# Redesigning a nanobody against bacterial sigma-70

The target is RNA polymerase subunit sigma-70 from bacteria.

Target sequence: MTVKEYLHQAYRLDQRIKSDTMEAQNLREMAGSVSAIQYDKDRVQTSRNTEAPFARTLEKLWDLEQRIARELEMLSDLKKQIREVIEAVPDTDERMVLKYRYIHNYTWEQIGTELCADARTIRRWHGNALLHASLPENPIEI

Starting nanobody: QVQLVESGGGLVQAEGSLRLSCLVSGDIPELYIMGWYRQAPGKQREFVARILILGLTRYADSVRGRFTISKDNSKKTLYLQMGSLQPEDTAVYYCRLLDSETYWGQGTQVTVSS

Predicted complex (target, then binder):
Amino acid sequence: MTVKEYLHQAYRLDQRIKSDTMEAQNLREMAGSVSAIQYDKDRVQTSRNTEAPFARTLEKLWDLEQRIARELEMLSDLKKQIREVIEAVPDTDERMVLKYRYIHNYTWEQIGTELCADARTIRRWHGNALLHASLPENPIEI
Amino acid sequence: QVQLVESGGGLVQAEGSLRLSCLVSGDIPELYIMGWYRQAPGKQREFVARILILGLTRYADSVRGRFTISKDNSKKTLYLQMGSLQPEDTAVYYCRLLDSETYWGQGTQVTVSS
């Protein structure tokens, strides 16, 4: 696994979390609607066959929330390790490029805006930063 | 930045009750998970309770049935209601907020005397 592949894992995991979070929000809205109906259960006996789709929705949401929790833990651990790798890079500009890119998921243009440099200069600093960074002893793999 | 400040710790007798609070301030994310952890002297920090994004709760086996986690979004406060306290519950209790980053409070001491 290259240093670039290792660092890029944070972006991939962040994208997976964003996708799972969007799905959780959709299921949460459905579960909220279902919960309102189930809150009236004692009045109308809603535990019959009409409850099976609601129960599956809640199960899916539970499984998804557990997955998001595990993904967030893994991303937090990965970013902590990545920060240590970045802090070992001697050059300040190179460290800032790596932080913006791999901790904050900025585009090259956004990094250029923050560092007052064009995107070509930022890409060059990034290339140099990768040459100066080293994998940790026990790199996290997602 | 997110800041977490715990309060409500103190000295209590065995079988007593205590309620911890964690005030959340700063740039609070839209989606996050919160929980309580504790660390007894000479031990590793351990999970106590967690509240998930839908409000589902999870507890360590050692506290299930005695502790209740809850959240008041209007007050931006996480709570831990601790009942039937035992000397083994003596620890520094930490509030945690997790989004793509982990934030910890400074901790609040809970001491349970026999």

Every structure and binding effect described here is computed, not measured, and may prove mistaken.

## p.Leu52Ile

Can isoleucine replace leucine at position 52 (counting straight along the chain) in the binder's CDR2? In the starting design, the first incumbent, Leu52 rests against the target's Glu65.

Result: The modelled interface deteriorates, and the incumbent stays. No reliable placement emerges for Ile52. Both residues are hydrophobic and equal in size, so the branched shape of isoleucine is the likelier problem.

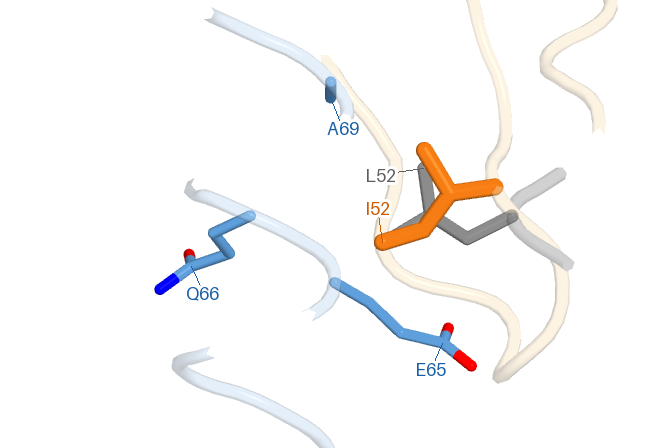
Close-up of p.Leu52Ile, with the old side chain gray, the new one orange, and target residues Glu65, Gln66 and Ala69 blue. Each close-up shows one of several predicted models, with close polar atoms joined by dashes; the text follows the consensus of the predictions, so the two can differ.

## p.Ile53Tyr

Next door in CDR2, Ile53 touches the target's Ile68, one hydrophobic side chain against another. What does a large aromatic ring do there?

Result: This variant also scores as a plain step down, so Ile53 is kept. The model gives no dependable position for Tyr53. Tyrosine is bulkier and more polar than isoleucine, which may suit a neighbour like Ile68 poorly.

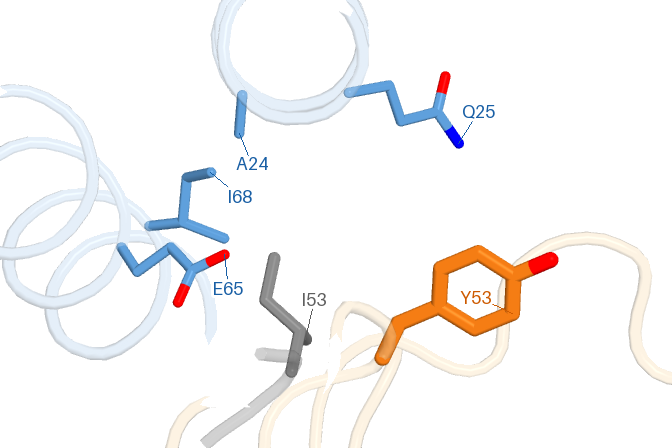
Close-up of p.Ile53Tyr, with target residues Ala24, Gln25, Glu65 and Ile68.

## p.Glu101His

Glu101, in the binder's CDR3, forms a salt bridge with the target's Arg83. Can histidine take over?

Result: The prediction is worse, and the incumbent is unchanged. Where His101 sits is unclear. Histidine lacks glutamate's negative charge, so the attraction to Arg83 is probably lost.

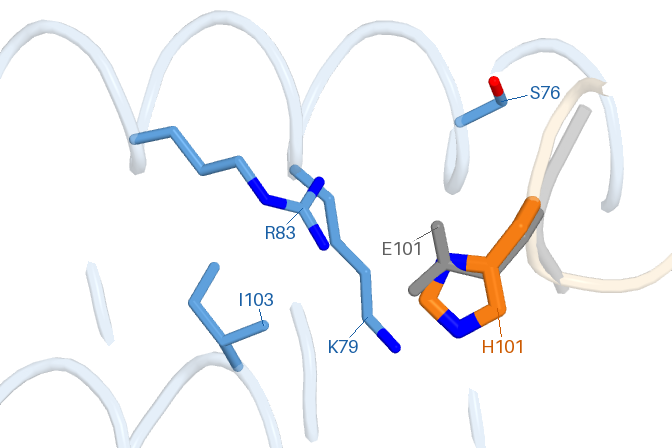
Close-up of p.Glu101His, with target residues Ser76, Lys79, Arg83 and Ile103.

## p.Arg58Tyr, p.Arg96Lys and p.Glu101Ala

Three mutations arrive together. In CDR2, Arg58 only grazes the target's Gln66. In CDR3, Arg96 pairs with Glu73 and Glu101 with Arg83, both through salt bridges. How does the interface respond when one charge is kept, as lysine, and another is removed?

Result: The modelled interface deteriorates, and none of the three is carried forward. The new contacts can't be read with confidence. Alanine can't form a salt bridge with Arg83, a likely contributor, but the trial doesn't separate the mutations.

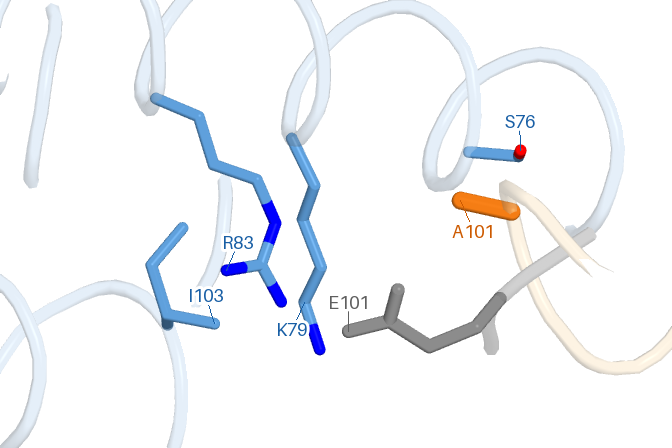
Close-up of p.Glu101Ala, laid onto the earlier design's pose, with target residues Ser76, Lys79, Arg83 and Ile103.

## p.Leu56Ile, p.Arg96Trp and p.Thr102Asn

Here Leu56 in CDR2 touches the target's Trp62 and Glu65, Arg96 holds its salt bridge with Glu73, and Thr102 in CDR3 hydrogen-bonds to Ser76. Do isoleucine, tryptophan and asparagine serve as well?

Result: They are predicted to do worse as a set, and the incumbent stands. The new side chains have no well-defined positions. Tryptophan has no charge to offer Glu73, which may hurt, though any of the three could be responsible.

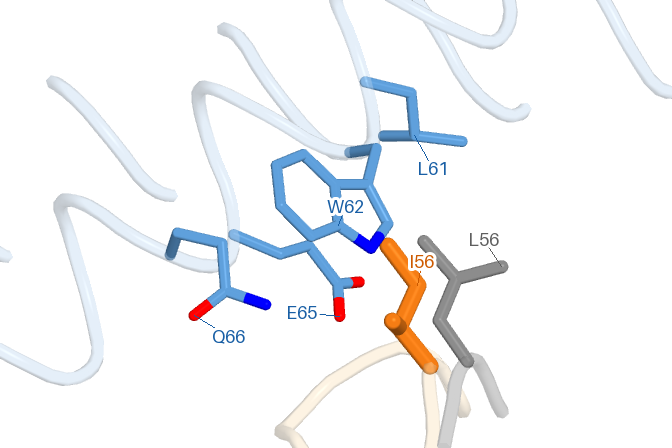
Close-up of p.Leu56Ile, with target residues Leu61, Trp62, Glu65 and Gln66.

## p.Thr102Val

What does Thr102's hydroxyl contribute? Valine is close to threonine in size but has no hydroxyl, so this mutation tests the hydrogen bond to the target's Ser76 on its own.

Result: The modelled interface deteriorates, and Thr102 remains. Val102 can't be placed with confidence, but its side chain can't hydrogen-bond to Ser76, and that is the simplest explanation.

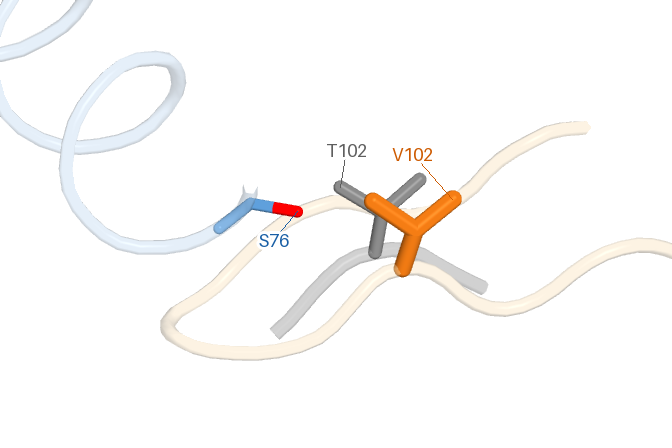
Close-up of p.Thr102Val, with target residue Ser76.

## p.Leu54Val, p.Leu56Ser and p.Thr57Leu

This variant rewrites a stretch of CDR2. Leu54 touches the target's Arg28 and Glu65, and its backbone hydrogen-bonds to Glu65. Leu56 lies against Trp62 and Glu65, while Thr57 makes no lasting contact. Does a smaller, more polar loop with one added leucine fit better?

Result: The modelled interface improves greatly, and all three mutations enter the incumbent. Val54 now touches Ala24, Gln25 and Glu65, with backbone hydrogen bonds to Arg28 and Glu65. Ser56 hydrogen-bonds to Glu65 through both side chain and backbone, and Gly55 adds a backbone bond to the same residue. Leu57 still has no lasting contact. A likely reason is that serine can hydrogen-bond to the charged Glu65 where leucine can't, but the gain belongs to the set.

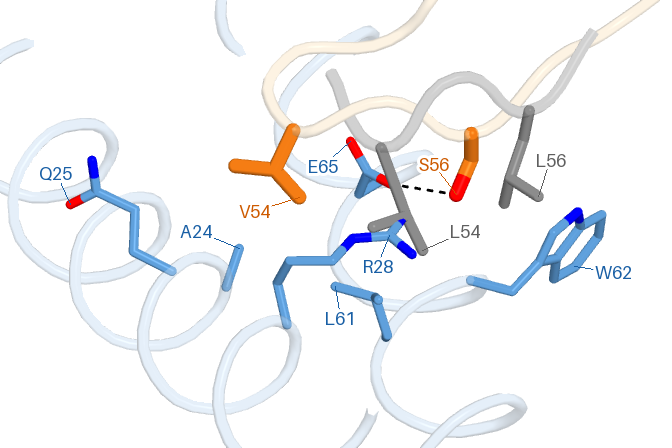
Close-up of p.Leu54Val and p.Leu56Ser, with target residues Ala24, Gln25, Arg28, Leu61, Trp62 and Glu65.

## p.Ser100Ala

In the incumbent, CDR3's Ser100 touches the target's Leu75 and Lys79 and hydrogen-bonds to Lys79. How much does that small polar group matter?

Result: The interface is predicted to be far worse, so Ser100 stays. Ala100 still touches Leu75 and Lys79, but without a hydroxyl it can't keep the side-chain hydrogen bond. Elsewhere, Thr102 loses a backbone hydrogen bond to Ser76 and Val54 loses touch with Gln25, while Ser56 gains contact with Trp62. These modest shifts don't fully explain so large a drop.

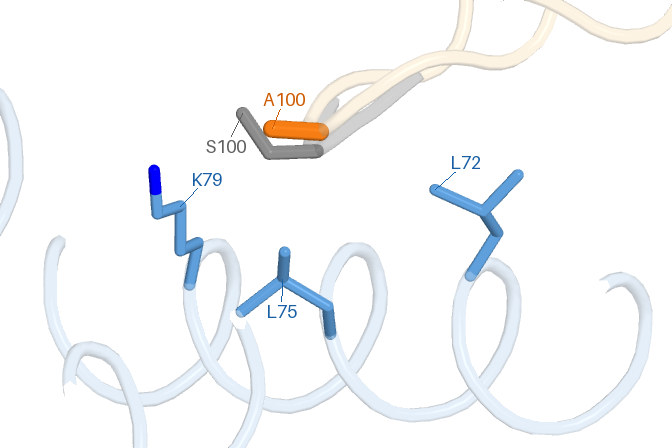
Close-up of p.Ser100Ala, with target residues Leu72, Leu75 and Lys79.

## p.Ile53Val and p.Glu101Asp

Both mutations are conservative, and each shortens a side chain. Ile53 now touches the target's Glu65 and Ile68, with a backbone hydrogen bond to Glu65. Glu101 keeps its salt bridge with Arg83. Is the same chemistry enough at a shorter length?

Result: The modelled interface deteriorates sharply, and neither mutation is kept. No clear contacts can be assigned. Lost reach is a plausible cause, but the pair doesn't show at which position.

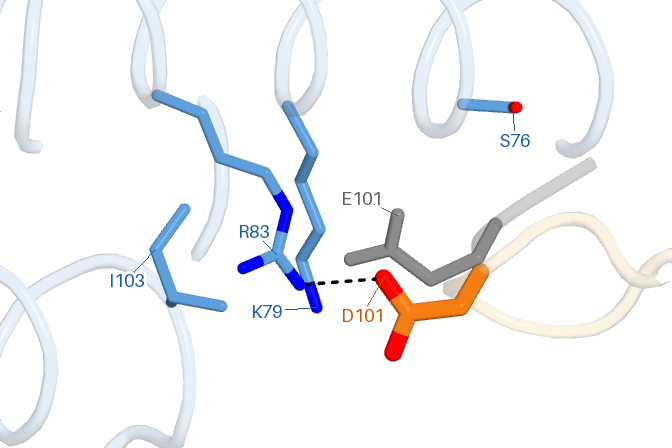
Close-up of p.Glu101Asp, with target residues Ser76, Lys79, Arg83 and Ile103.

## p.Val54Lys, p.Arg58Tyr and p.Glu101Thr

Val54 touches the target's Ala24, Gln25 and Glu65, Arg58 rests on Trp62, and Glu101 pairs with Arg83. What happens when lysine, tyrosine and threonine replace them?

Result: A large loss is predicted, and the incumbent holds. The pose is too uncertain to show new contacts. Threonine carries no charge for Arg83, which may be part of the cause, but the three effects are not separated.

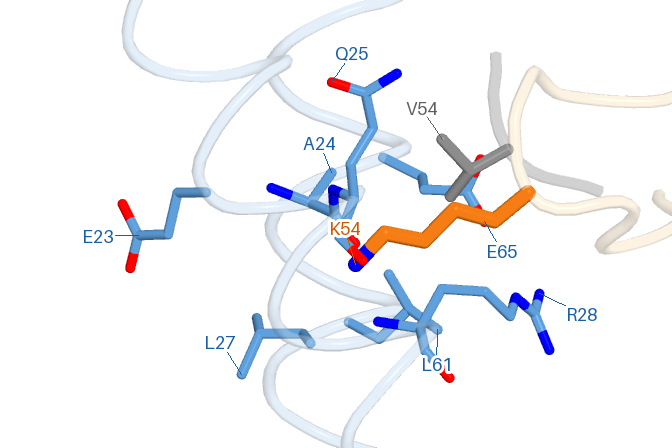
Close-up of p.Val54Lys, laid onto the earlier design's pose, with target residues Glu23, Ala24, Gln25, Leu27, Arg28, Leu61 and Glu65.

## p.Ile53Val

What does valine do at position 53 by itself? The residue it replaces touches the target's Glu65 and Ile68.

Result: Alone, it still makes the modelled interface far worse, and Ile53 is retained. Val53 has no lasting contact with the target. Arg50 swaps its salt bridge with Glu73 for a hydrogen bond to Gln66, Val54 loses Ala24 and Gln25, and Ser56 and Leu57 turn to Tyr39. Valine is one carbon smaller, and probably fills the space beside Ile68 less well.

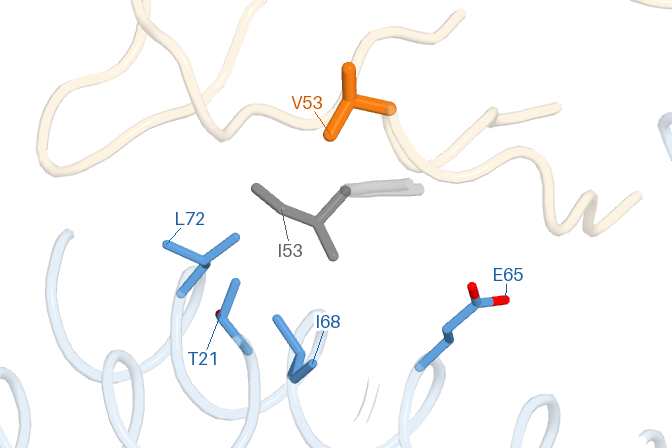
Close-up of p.Ile53Val, with target residues Thr21, Glu65, Ile68 and Leu72.

## p.Arg58Lys, p.Asp99Tyr and p.Ser100Val

Arg58 rests on the target's Trp62, Asp99 in CDR3 has only slight contact with Leu72, and Ser100 touches Leu75 and Lys79, hydrogen-bonding to the latter. Does a bulkier, less polar CDR3 tip help?

Result: The modelled interface is much weaker, and the incumbent is unchanged. The new side chains can't be located reliably. Extra bulk at 99 and 100 may crowd the contact, though Arg58Lys could also play a part.

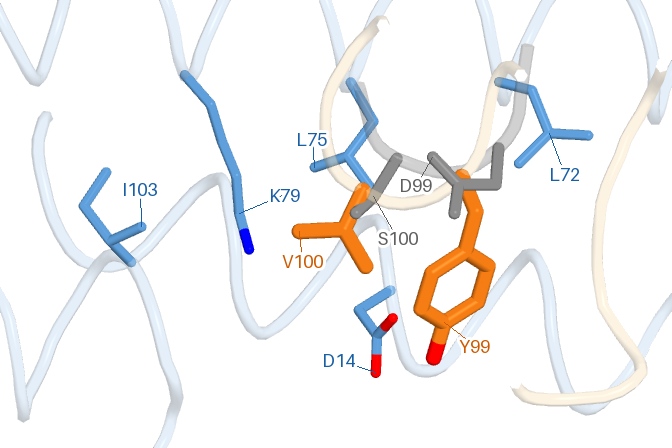
Close-up of p.Ser100Val and p.Asp99Tyr, with target residues Asp14, Leu72, Leu75, Lys79 and Ile103.

## p.Ile53Asn, p.Ser56Glu and p.Leu98Ile

Ile53 touches Glu65 and Ile68, Ser56 hydrogen-bonds to Glu65, and CDR3's Leu98 lies against the target's Leu72 and Glu73. Can this mix of polar, acidic and branched side chains replace them?

Result: The prediction falls steeply, and nothing is carried forward. The contacts remain unresolved. Glu56 would put a negative charge near the target's own Glu65, a likely source of repulsion, but the other two mutations may matter as much.

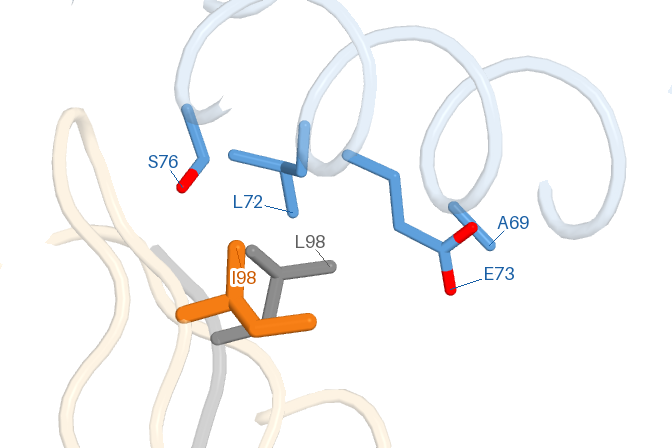
Close-up of p.Leu98Ile, with target residues Ala69, Leu72, Glu73 and Ser76.

## p.Arg50Phe and p.Leu98Ile

Leu98Ile returns, now beside a CDR2 mutation. Arg50 forms a salt bridge with the target's Glu73, which Leu98 also touches. Can an aromatic ring stand in for the charge?

Result: The modelled interface deteriorates sharply, so both original residues stay. Neither new side chain has a clear position. Phenylalanine can't pair with Glu73, a probable cost, but the share due to Ile98 is unknown.

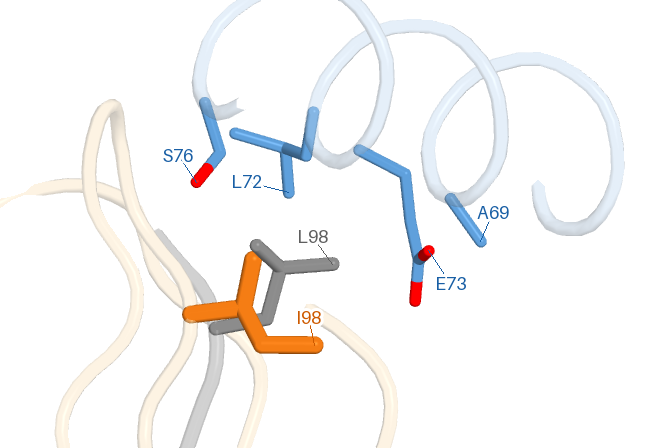
Close-up of p.Leu98Ile in the variant with p.Arg50Phe, with target residues Ala69, Leu72, Glu73 and Ser76.

## p.Leu31Ala, p.Ser56Asn and p.Leu98Phe

CDR1's Leu31 touches the target's Thr21, Ser56 hydrogen-bonds to Glu65, and Leu98 touches Leu72 and Glu73. How does the interface take one smaller side chain and two larger ones?

Result: Badly, according to the model: the loss is large, and the incumbent remains. No firm contacts can be described. Changed size at all three positions may disturb the fit, with no way to rank them.

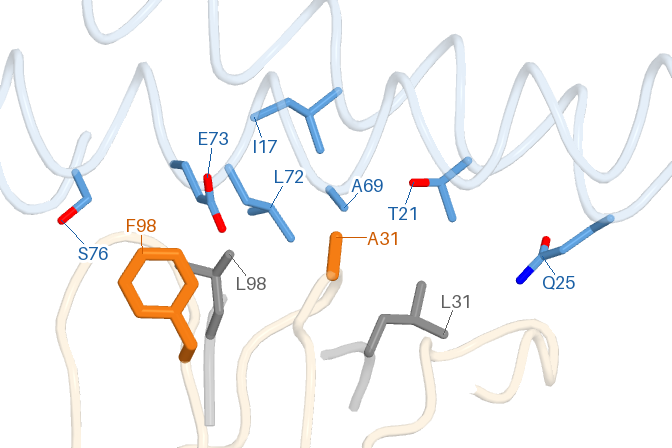
Close-up of p.Leu98Phe and p.Leu31Ala, with target residues Ile17, Thr21, Gln25, Ala69, Leu72, Glu73 and Ser76.

## p.Leu31Ile and p.Asp99Ser

Leu31 touches Thr21, and Asp99 has only a light contact with Leu72. What do a branched hydrophobic residue and a small uncharged one do in their places?

Result: The modelled interface improves, and both mutations join the incumbent. Ile31 touches the target's Lys18 as well as Thr21, and Ser99 lightly meets Leu72 and Ser76. Ser100 loses its hydrogen bond to Lys79. Isoleucine keeps leucine's size and hydrophobicity in a different shape, which may allow the added contact, but the two mutations share the credit.

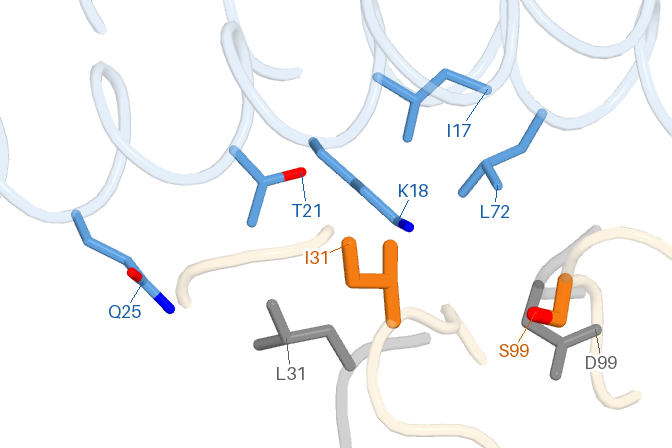
Close-up of p.Leu31Ile and p.Asp99Ser, with target residues Ile17, Lys18, Thr21, Gln25 and Leu72.

## p.Arg58Asp

In the present incumbent, Arg58 only brushes the target's Gln66. What follows from swapping this long, positive side chain for a short, negative one?

Result: The prediction is better, and Asp58 is carried forward. It touches Trp62 and hydrogen-bonds to Gln66. Arg50 trades its salt bridge with Glu73 for a hydrogen bond to Gln66, Leu52 gains Trp62, and Ile31 moves from Thr21 to Leu72. Aspartate's short polar side chain probably suits Gln66 better, and this gain comes from a single mutation.

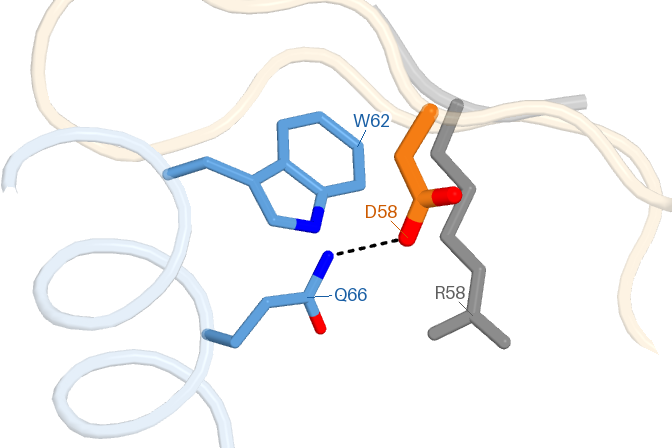
Close-up of p.Arg58Asp, with target residues Trp62 and Gln66.

## The best design

The last incumbent is the best overall, with a modelled interface far better than the starting one. It carries Ile31, Val54, Ser56, Leu57, Asp58 and Ser99.

Best design: QVQLVESGGGLVQAEGSLRLSCLVSGDIPEIYIMGWYRQAPGKQREFVARILIVGSLDYADSVRGRFTISKDNSKKTLYLQMGSLQPEDTAVYYCRLLSSETYWGQGTQVTVSS

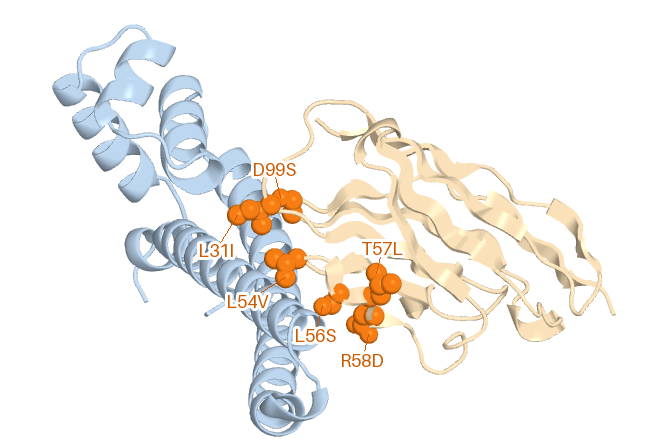
The whole complex, with the target pale blue, the binder pale orange, and side chains that differ from the start shown as orange spheres.

## What this target wants from a binder

The predictions favor a binder that pairs hydrophobic side chains with well-placed polar and charged ones. Position 53 gives the clearest hydrophobic lesson: isoleucine beside the target's Ile68 outdoes both tyrosine and valine, each tried alone. Leucine is favored over isoleucine at 52. Leu98 looks worth keeping against Leu72, though its replacements were only tried in company.

Around the target's Glu65, the favored CDR2 has a small hydrophobic Val54, backbone hydrogen bonds from 53 to 55, and Ser56. Variants with lysine at 54, or glutamate or asparagine at 56, fare far worse, always alongside other mutations. At 58, a short acidic residue is favored near Trp62 and Gln66.

In CDR3, keep Glu101 for Arg83 and Thr102 for Ser76, since histidine and valine there each cost the interface alone. Arg96 is the sensible choice opposite Glu73, though less firmly tested. Ser100 should stay too, but not simply for its bond to Lys79: the best design lacks that bond, so the reason remains open.

Above all, avoid removing a charge that faces an opposite one, and don't assume that a similar side chain is a safe swap.